# A helical minibinder against ribosomal protein uL13

We start with an 80-residue minibinder that lays its first and third helices against the large ribosomal subunit protein uL13 from Candidatus Roizmanbacteria.

Here is the target: MSNLTKITKPISVTDIQQAWHLVDMKGKVLGRELPRISTLLQGKHKPTYVPNIDSGDYVVVINASHLLLTGDKMNTKMYDHFSGYPGGLKKTKASDLLEHSPARMVVNGVGGMLPKNKLRDKRLARLFVFADDKHPYTAEFAKK

And here is the starting design: DLINIYVDALERQSDAYAKSVSPRELAELKASIIRDLERAKRKREESEDDSDEKEGQIEALQIMINESTKRFNAALRQAQ

This is the structural model for those sequences.
Amino acid sequence: MSNLTKITKPISVTDIQQAWHLVDMKGKVLGRELPRISTLLQGKHKPTYVPNIDSGDYVVVINASHLLLTGDKMNTKMYDHFSGYPGGLKKTKASDLLEHSPARMVVNGVGGMLPKNKLRDKRLARLFVFADDKHPYTAEFAKK
Amino acid sequence: DLINIYVDALERQSDAYAKSVSPRELAELKASIIRDLERAKRKREESEDDSDEKEGQIEALQIMINESTKRFNAALRQAQ
């Protein structure tokens, strides 16, 4: 093994560096992509991952209006939303929510997969969701 | 909840990009989003709430402000 003295991986892997990831939901099942998005936001894909250090990456989700659910969940899954008045819990069917706010579906799903700790909100702040393929982060993916 | 503030900002931006609004309109939208996020951050900082989540929520709002400011500056360049 003549290559052991040559470091082919960046030494900066032990530094907190934040990469940008694009997730295209067109034709994708939401439940299959949520674990990947959560892993990226937590930084669990990195060999230097530590649970109490904010080392997660940025994730841009596009074509969220084209996401899929398995089975009949589009017609049966309900999403909760507080209306801002007492006793104002509202339930919205997944098909209706997808039409009006696909971002809420993705954010709620990812939020449910993140540990409920002081890092959760910071991880969600690095998640960006767009209904179609138009977004302002092209430069972040064109680097190199 | 911070999630509602965040989703509102995302929906406003997503709609603006889907409608291909002018660079001037986009800059005005992003300035409005930044103002709303800064107000939310100030309210959270001034809160008498001593929950463990307070520091993390303030930091999350700052992340959102920083990213919105980058996009605002880009929109200003395009409006020129």
């Amino acid at each position: 093994m003549s290559n052991l003295t040559k470091i082919t991986k960046p030494i900066s892997v032990t530094d907190i560096q934040q990469a940008w990831h694009l997730v295209d939901m067109k034709g994708k099942v939401l439940g299959r992509e949520l674990p990947r998005i959560s892993t990226l936001l937590q930084g669990k894909h990195k060999p230097t991952y530590v649970p109490n250090i904010d080392s997660g990456d940025y994730v841009v989700v596009i074509n969220a209006s084209h996401l899929l659910l398995t089975g009949d969940k589009m017609n049966t899954k309900m999403y909760d939303h507080f209306s801002g008045y007492p006793g104002g819990l509202k339930k919205t069917k997944a098909s209706d929510l997808l039409e009006h706010s696909p971002a809420r579906m993705v954010v709620n799903g990812v939020g449910g997969m993140l540990p409920k700790n002081k890092l959760r909100d910071k991880r969600l702040a690095r998640l960006f969701v767009f209904a179609d393929d138009k977004h302002p982060y092209t430069a972040e993916f064109a680097k190199k | 909840d911070l999630i509602n503030i965040y989703v509102d900002a995302l929906e406003r931006q997503s709609d603006a990009y889907a409608k291909s609004v002018s660079p001037r309109e986009l800059a005005e939208l992003k300035a409005s989003i930044i103002r709303d996020l800064e107000r939310a951050k100030r309210k959270r900082e001034e809160s008498e709430d001593d929950s463990d989540e307070k520091e993390g929520q303030i930091e999350a709002l700052q992340i959102m402000i920083n990213e919105s400011t980058k996009r605002f500056n880009a929109a200003l360049r395009q409006a020129q």

Helix 1 runs from the target's R104, V107 and L124 past a strand carrying F128 and F130. Helix 3 lies alongside, reaching from the target's D121 and K122 to its loop at P136 and Y137. All the structures and outcomes we discuss are computed rather than measured, so real binding may differ.

Each variant makes replacements in the best binder so far, the incumbent, and is compared with it.

## I3->Y/I63->W/R71->W

We begin with three aromatic replacements. Binder I3 rests on target L124, I63 on target K122, A125 and R126, and R71 on target P136 and Y137.

The variant ranks far lower than the start, which we keep. The calculation cannot place it reliably. The rings may crowd the interface, but we cannot single one out.

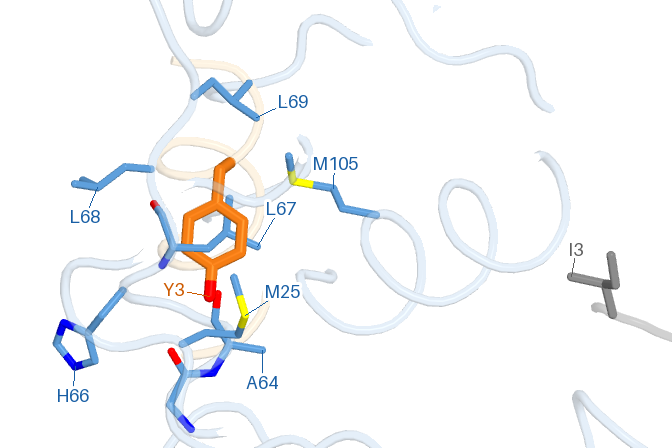
I3->Y laid onto the earlier design's pose, with the old side chain gray, the new one orange and target residues, including M25, H66 and M105, blue. In every panel, a dashed line is a polar contact in that particular model; the text follows the consensus of the predictions, so the two can differ.

## L10->N/E38->L/K70->R

Of these binder residues, only L10 has a steady partner, the target's F128. E38 sits in helix 2 and K70 in helix 3.

This combination scores above the start and becomes the incumbent. N10 lies against target V129 and hydrogen bonds to its backbone. Binder Y6 gains hydrogen bonds to target D121, though some packing is lost elsewhere and binder D1 approaches that same acid. An amide plausibly suits an exposed strand backbone, but the credit belongs to the three replacements together.

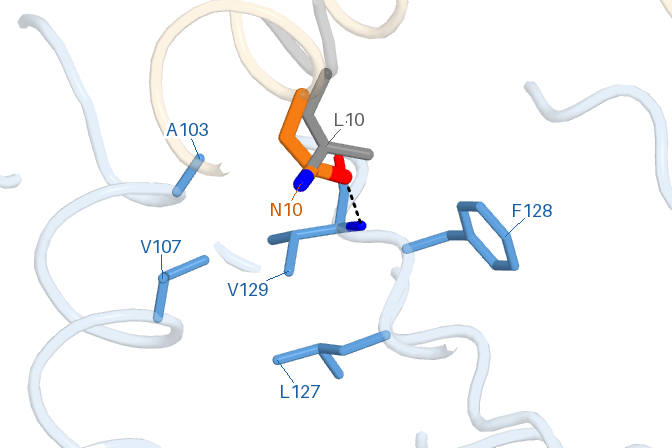
L10->N with target A103, V107, L127, F128 and V129.

## Q13->N

Binder Q13, in helix 1, leans on target F130. Asparagine keeps the amide and shortens its reach by one carbon.

The calculation favors the change, and we carry it forward. N13 has no lasting contact with the target, so the contacts do not explain the gain.

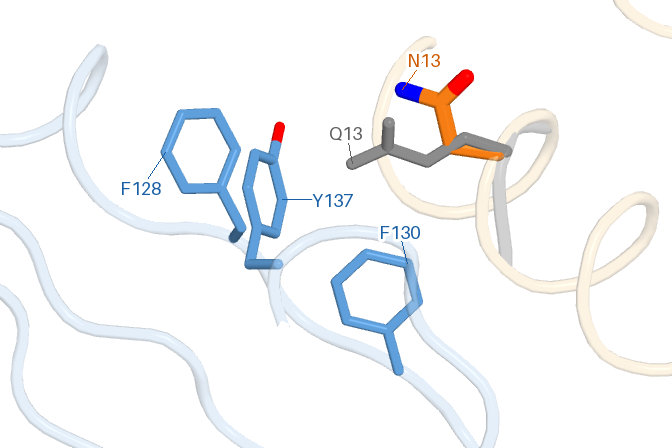
Q13->N with target F128, F130 and Y137.

## L2->F

Near the binder's N-terminus, the loop residue L2 rests against target D121. Here it becomes phenylalanine.

The variant scores far below the incumbent, and its placement is uncertain. A rigid ring may fit poorly in this setting, though the old contact hardly explains so large a drop.

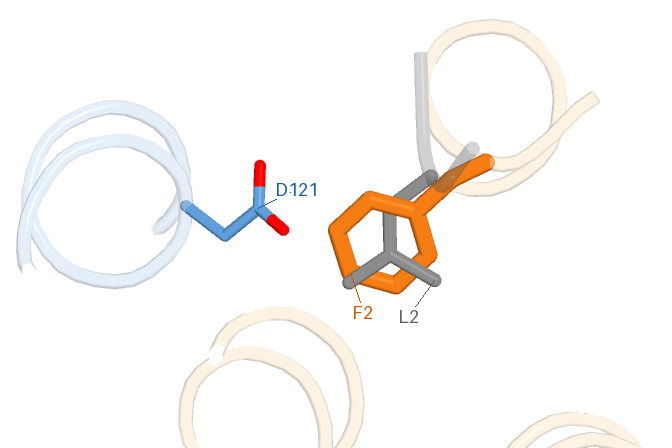
L2->F with target D121.

## I3->L/N10->I/Y17->D

Now take three positions along helix 1. I3 only grazes the target around V107 and L124, N10 bonds to the backbone of target V129, and Y17 covers target F130, K134 and P136.

This set is strongly disfavored by the calculation. L3 stays marginal, I10 exchanges the backbone bond for packing on target V107, and D17 scarcely reaches the target. Binder S14 also loses its bond to target A131. The lost backbone bonds and aromatic packing probably outweigh a new salt bridge from binder R70 to target E140.

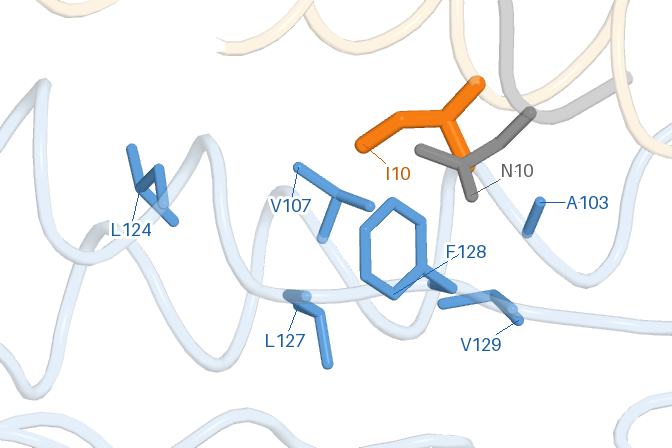
N10->I with target residues including V107, F128 and V129.

## Y6->P

Binder Y6 hydrogen bonds to both the side chain and backbone of target D121, and lies against target L124 and A125. Proline takes its place.

The result ranks far lower, with no dependable position on the target. Proline removes the ring and hydroxyl and lacks the backbone NH used in helical hydrogen bonding, so both the contacts and helix 1 may suffer.

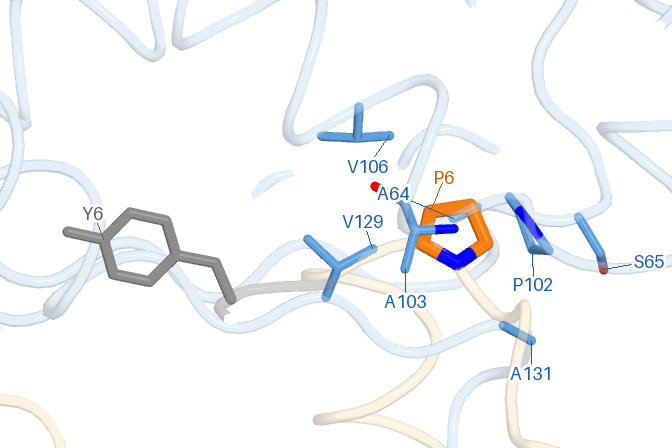
Y6->P laid onto the earlier design's pose, with target residues including P102, A103, V106 and V129.

## V7->L

Next door, binder V7 nestles against target R104 and V107. Leucine adds one carbon and moves the branch outward.

It scores far below the incumbent, and the calculation finds no convincing arrangement for the complex. The likely lesson is that this spot is sensitive to shape, even when the chemistry stays hydrophobic.

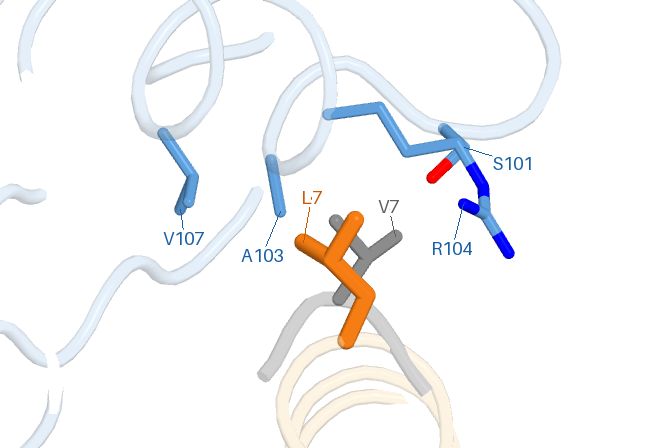
V7->L with target S101, A103, R104 and V107.

## R71->H

On helix 3, binder R71 lies across target P136 and Y137 and donates a hydrogen bond to the backbone of P136. It becomes histidine.

This variant ranks higher and is our new incumbent. H71 keeps the packing without the hydrogen bond. Binder R70 now pairs with target E140, and binder I3 meets target N108, while packing on target V129 and K118 is lost. A compact ring may suit the proline and tyrosine surface better than a long, flexible chain.

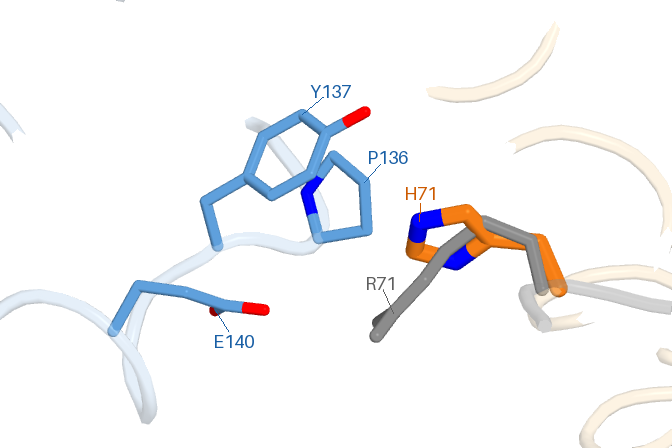
R71->H with target P136, Y137 and E140.

## E59->Q

Binder E59, also in helix 3, lies against target K122 and forms a salt bridge with it. Glutamine has a similar shape without the charge.

The two designs rank about level, so E59 stays. Q59 still touches the lysine and hydrogen bonds to it, which suggests that a neutral polar partner is enough.

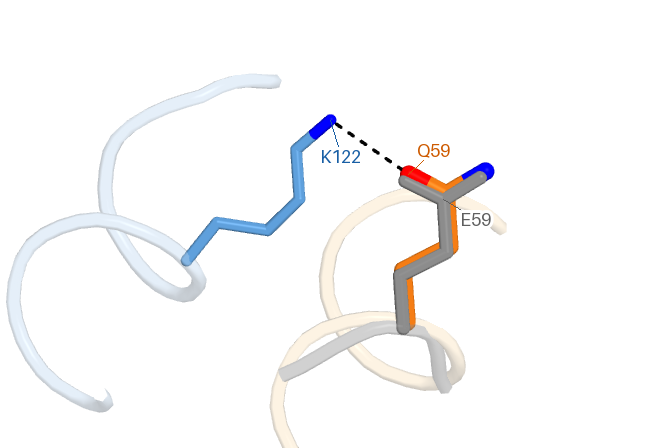
E59->Q with target K122.

## L2->W/N4->D/Y6->I

In the incumbent, L2 just brushes target D121, N4 hydrogen bonds to target R104, and Y6 bonds to target D121 while touching L124.

Together, these replacements score below the incumbent. Yet W2 packs against and bonds to target D121, D4 forms a salt bridge with target R104 and a hydrogen bond with target H81, and I6 meets target V107 and L124. Losing the tyrosine, along with the salt bridge from binder D1 to target R120, may outweigh these gains. Notice that tryptophan finds room at position 2 here, so bulk alone cannot explain the phenylalanine result.

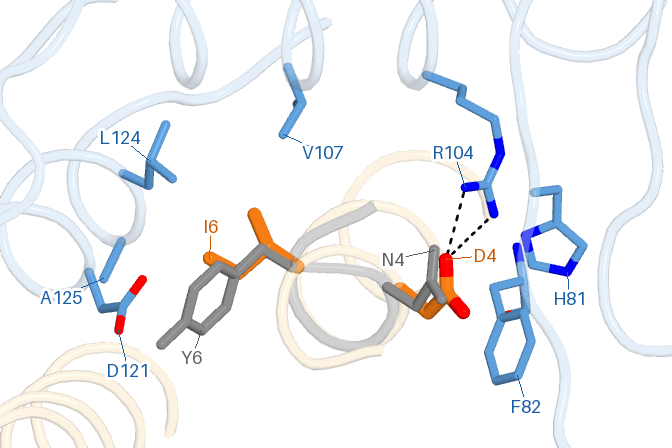
Y6->I and N4->D with target residues including H81, R104, V107, D121 and L124.

## D1->E/S14->F/D52->L

Binder D1 pairs with target R120. S14 sits against target F130 and bonds to the backbone of A131, while the binder's loop residue D52 skims target K118.

The calculation heavily disfavors this variant and leaves its placement unresolved. A ring in place of the small serine is a plausible cause, although this combination cannot isolate it.

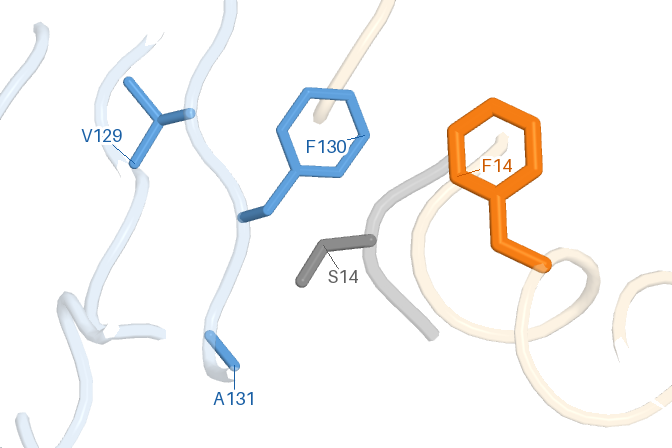
S14->F laid onto the earlier design's pose, with target V129, F130 and A131.

## A60->G

In helix 3, binder A60 presents its methyl group to target D121 and K122. Glycine removes that group.

The ranking hardly moves, and we retain alanine. G60 makes only glancing contact, while helix 1 adjusts: target R104, for example, loses its bond to binder N4 and gains a salt bridge with binder D8. Such shifts may offset the missing methyl.

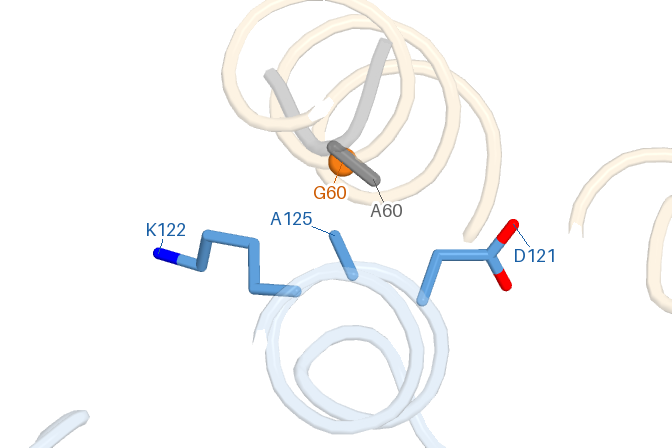
A60->G with target D121, K122 and A125.

## D1->S/Y6->F/N10->W

Each of these binder residues has a polar partner on the target: R120 for D1, D121 for Y6, and the V129 backbone for N10.

The variant ranks much lower. S1 has no steady contact, and F6 rests on target L124 and A125 with no hydroxyl to offer. W10 lies against target L127 and F128 and bonds to the L127 backbone. The new contacts apparently cannot make up for the original polar ones, though we cannot divide the loss among them.

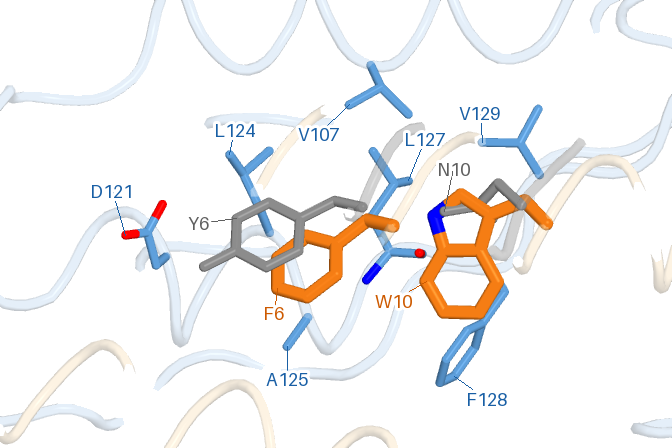
N10->W and Y6->F with target residues including D121, L124, L127, F128 and V129.

## R70->I

Binder R70 forms a salt bridge with target E140. Isoleucine puts a shorter, nonpolar side chain there.

The variant scores about even with the incumbent, which keeps its arginine. I70 makes no sustained target contact, so the salt bridge seems to contribute little.

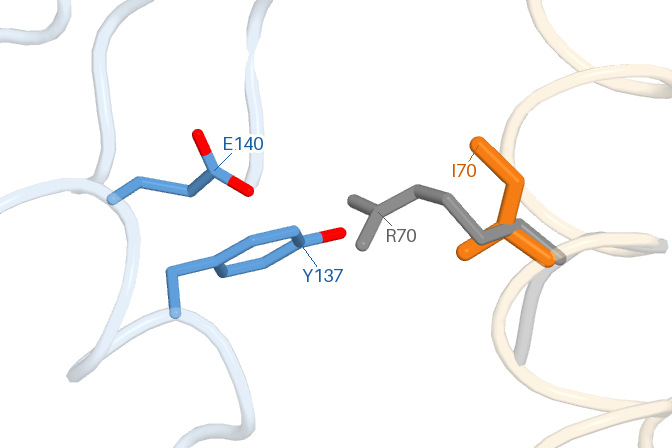
R70->I with target Y137 and E140.

## S14->W

We return to binder S14, beside target F130 and bonded to the A131 backbone, and change it alone to tryptophan.

This ranks far below the incumbent, and no reliable complex emerges. As the variant containing F14 also suggested, helix 1 probably passes too close to the target here to admit a large ring.

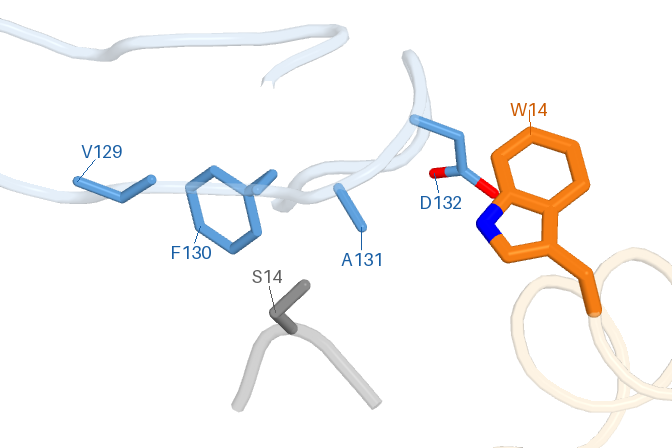
S14->W laid onto the earlier design's pose, with target V129, F130, A131 and D132.

## S20->D

Binder S20, in the loop after helix 1, lightly touches target K134. Aspartate brings a negative charge near that lysine.

The calculation shows no real preference, and serine stays. D20 finds no steady partner, perhaps because it lies at the exposed rim. Binder D1 also loses its salt bridge to target R120, with little apparent cost.

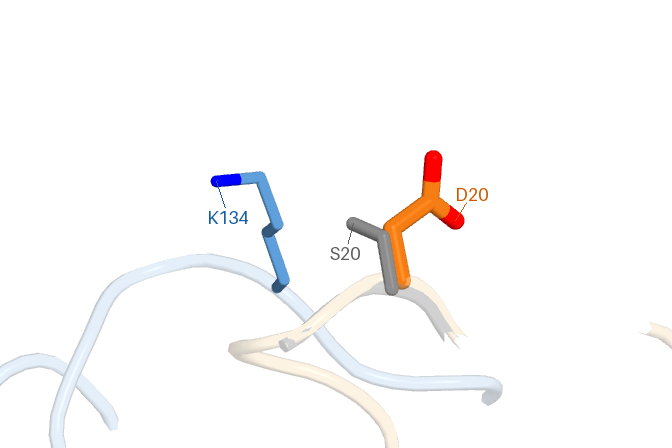
S20->D with target K134.

## L10->N/Q13->N/E38->L/K70->R/R71->H

The best design overall carries these five replacements. It ranks far higher than the start, and its interface is predicted with confidence.

Here is its sequence: DLINIYVDANERNSDAYAKSVSPRELAELKASIIRDLLRAKRKREESEDDSDEKEGQIEALQIMINESTRHFNAALRQAQ

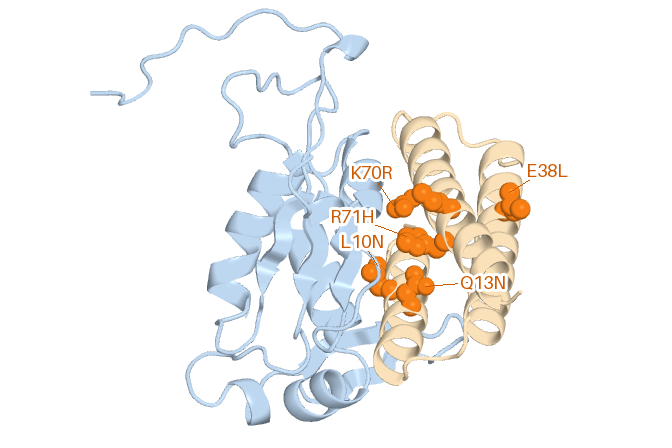
The whole final complex, with the target pale blue, the binder pale orange and the side chains that differ from the start as orange spheres.

So what does this target want? On binder helix 1, the predictions favor tyrosine at position 6, bonding to target D121 and covering L124, and valine at 7 against target R104 and V107. They favor small polar residues where the target's backbone is within reach: serine at 14 and, on evidence from combined replacements, asparagine at 10. Asparagine is preferred to glutamine at 13. The best design also keeps Y17 over target F130 and P136, with N4 and E11 engaging target R104.

On helix 3, that design keeps hydrophobic I63 and M64 against target A125, and E67 bonded to target Y137. Histidine is favored over arginine at 71. The charges at binder positions 59 and 70 and the methyl at 60 each appear dispensable.

The predictions argue against proline at binder position 6, leucine at 7, large rings at 14 and phenylalanine at 2. Above all, they favor side chains that fit the available space and preserve helix 1's hydrogen bonds over added hydrophobic bulk.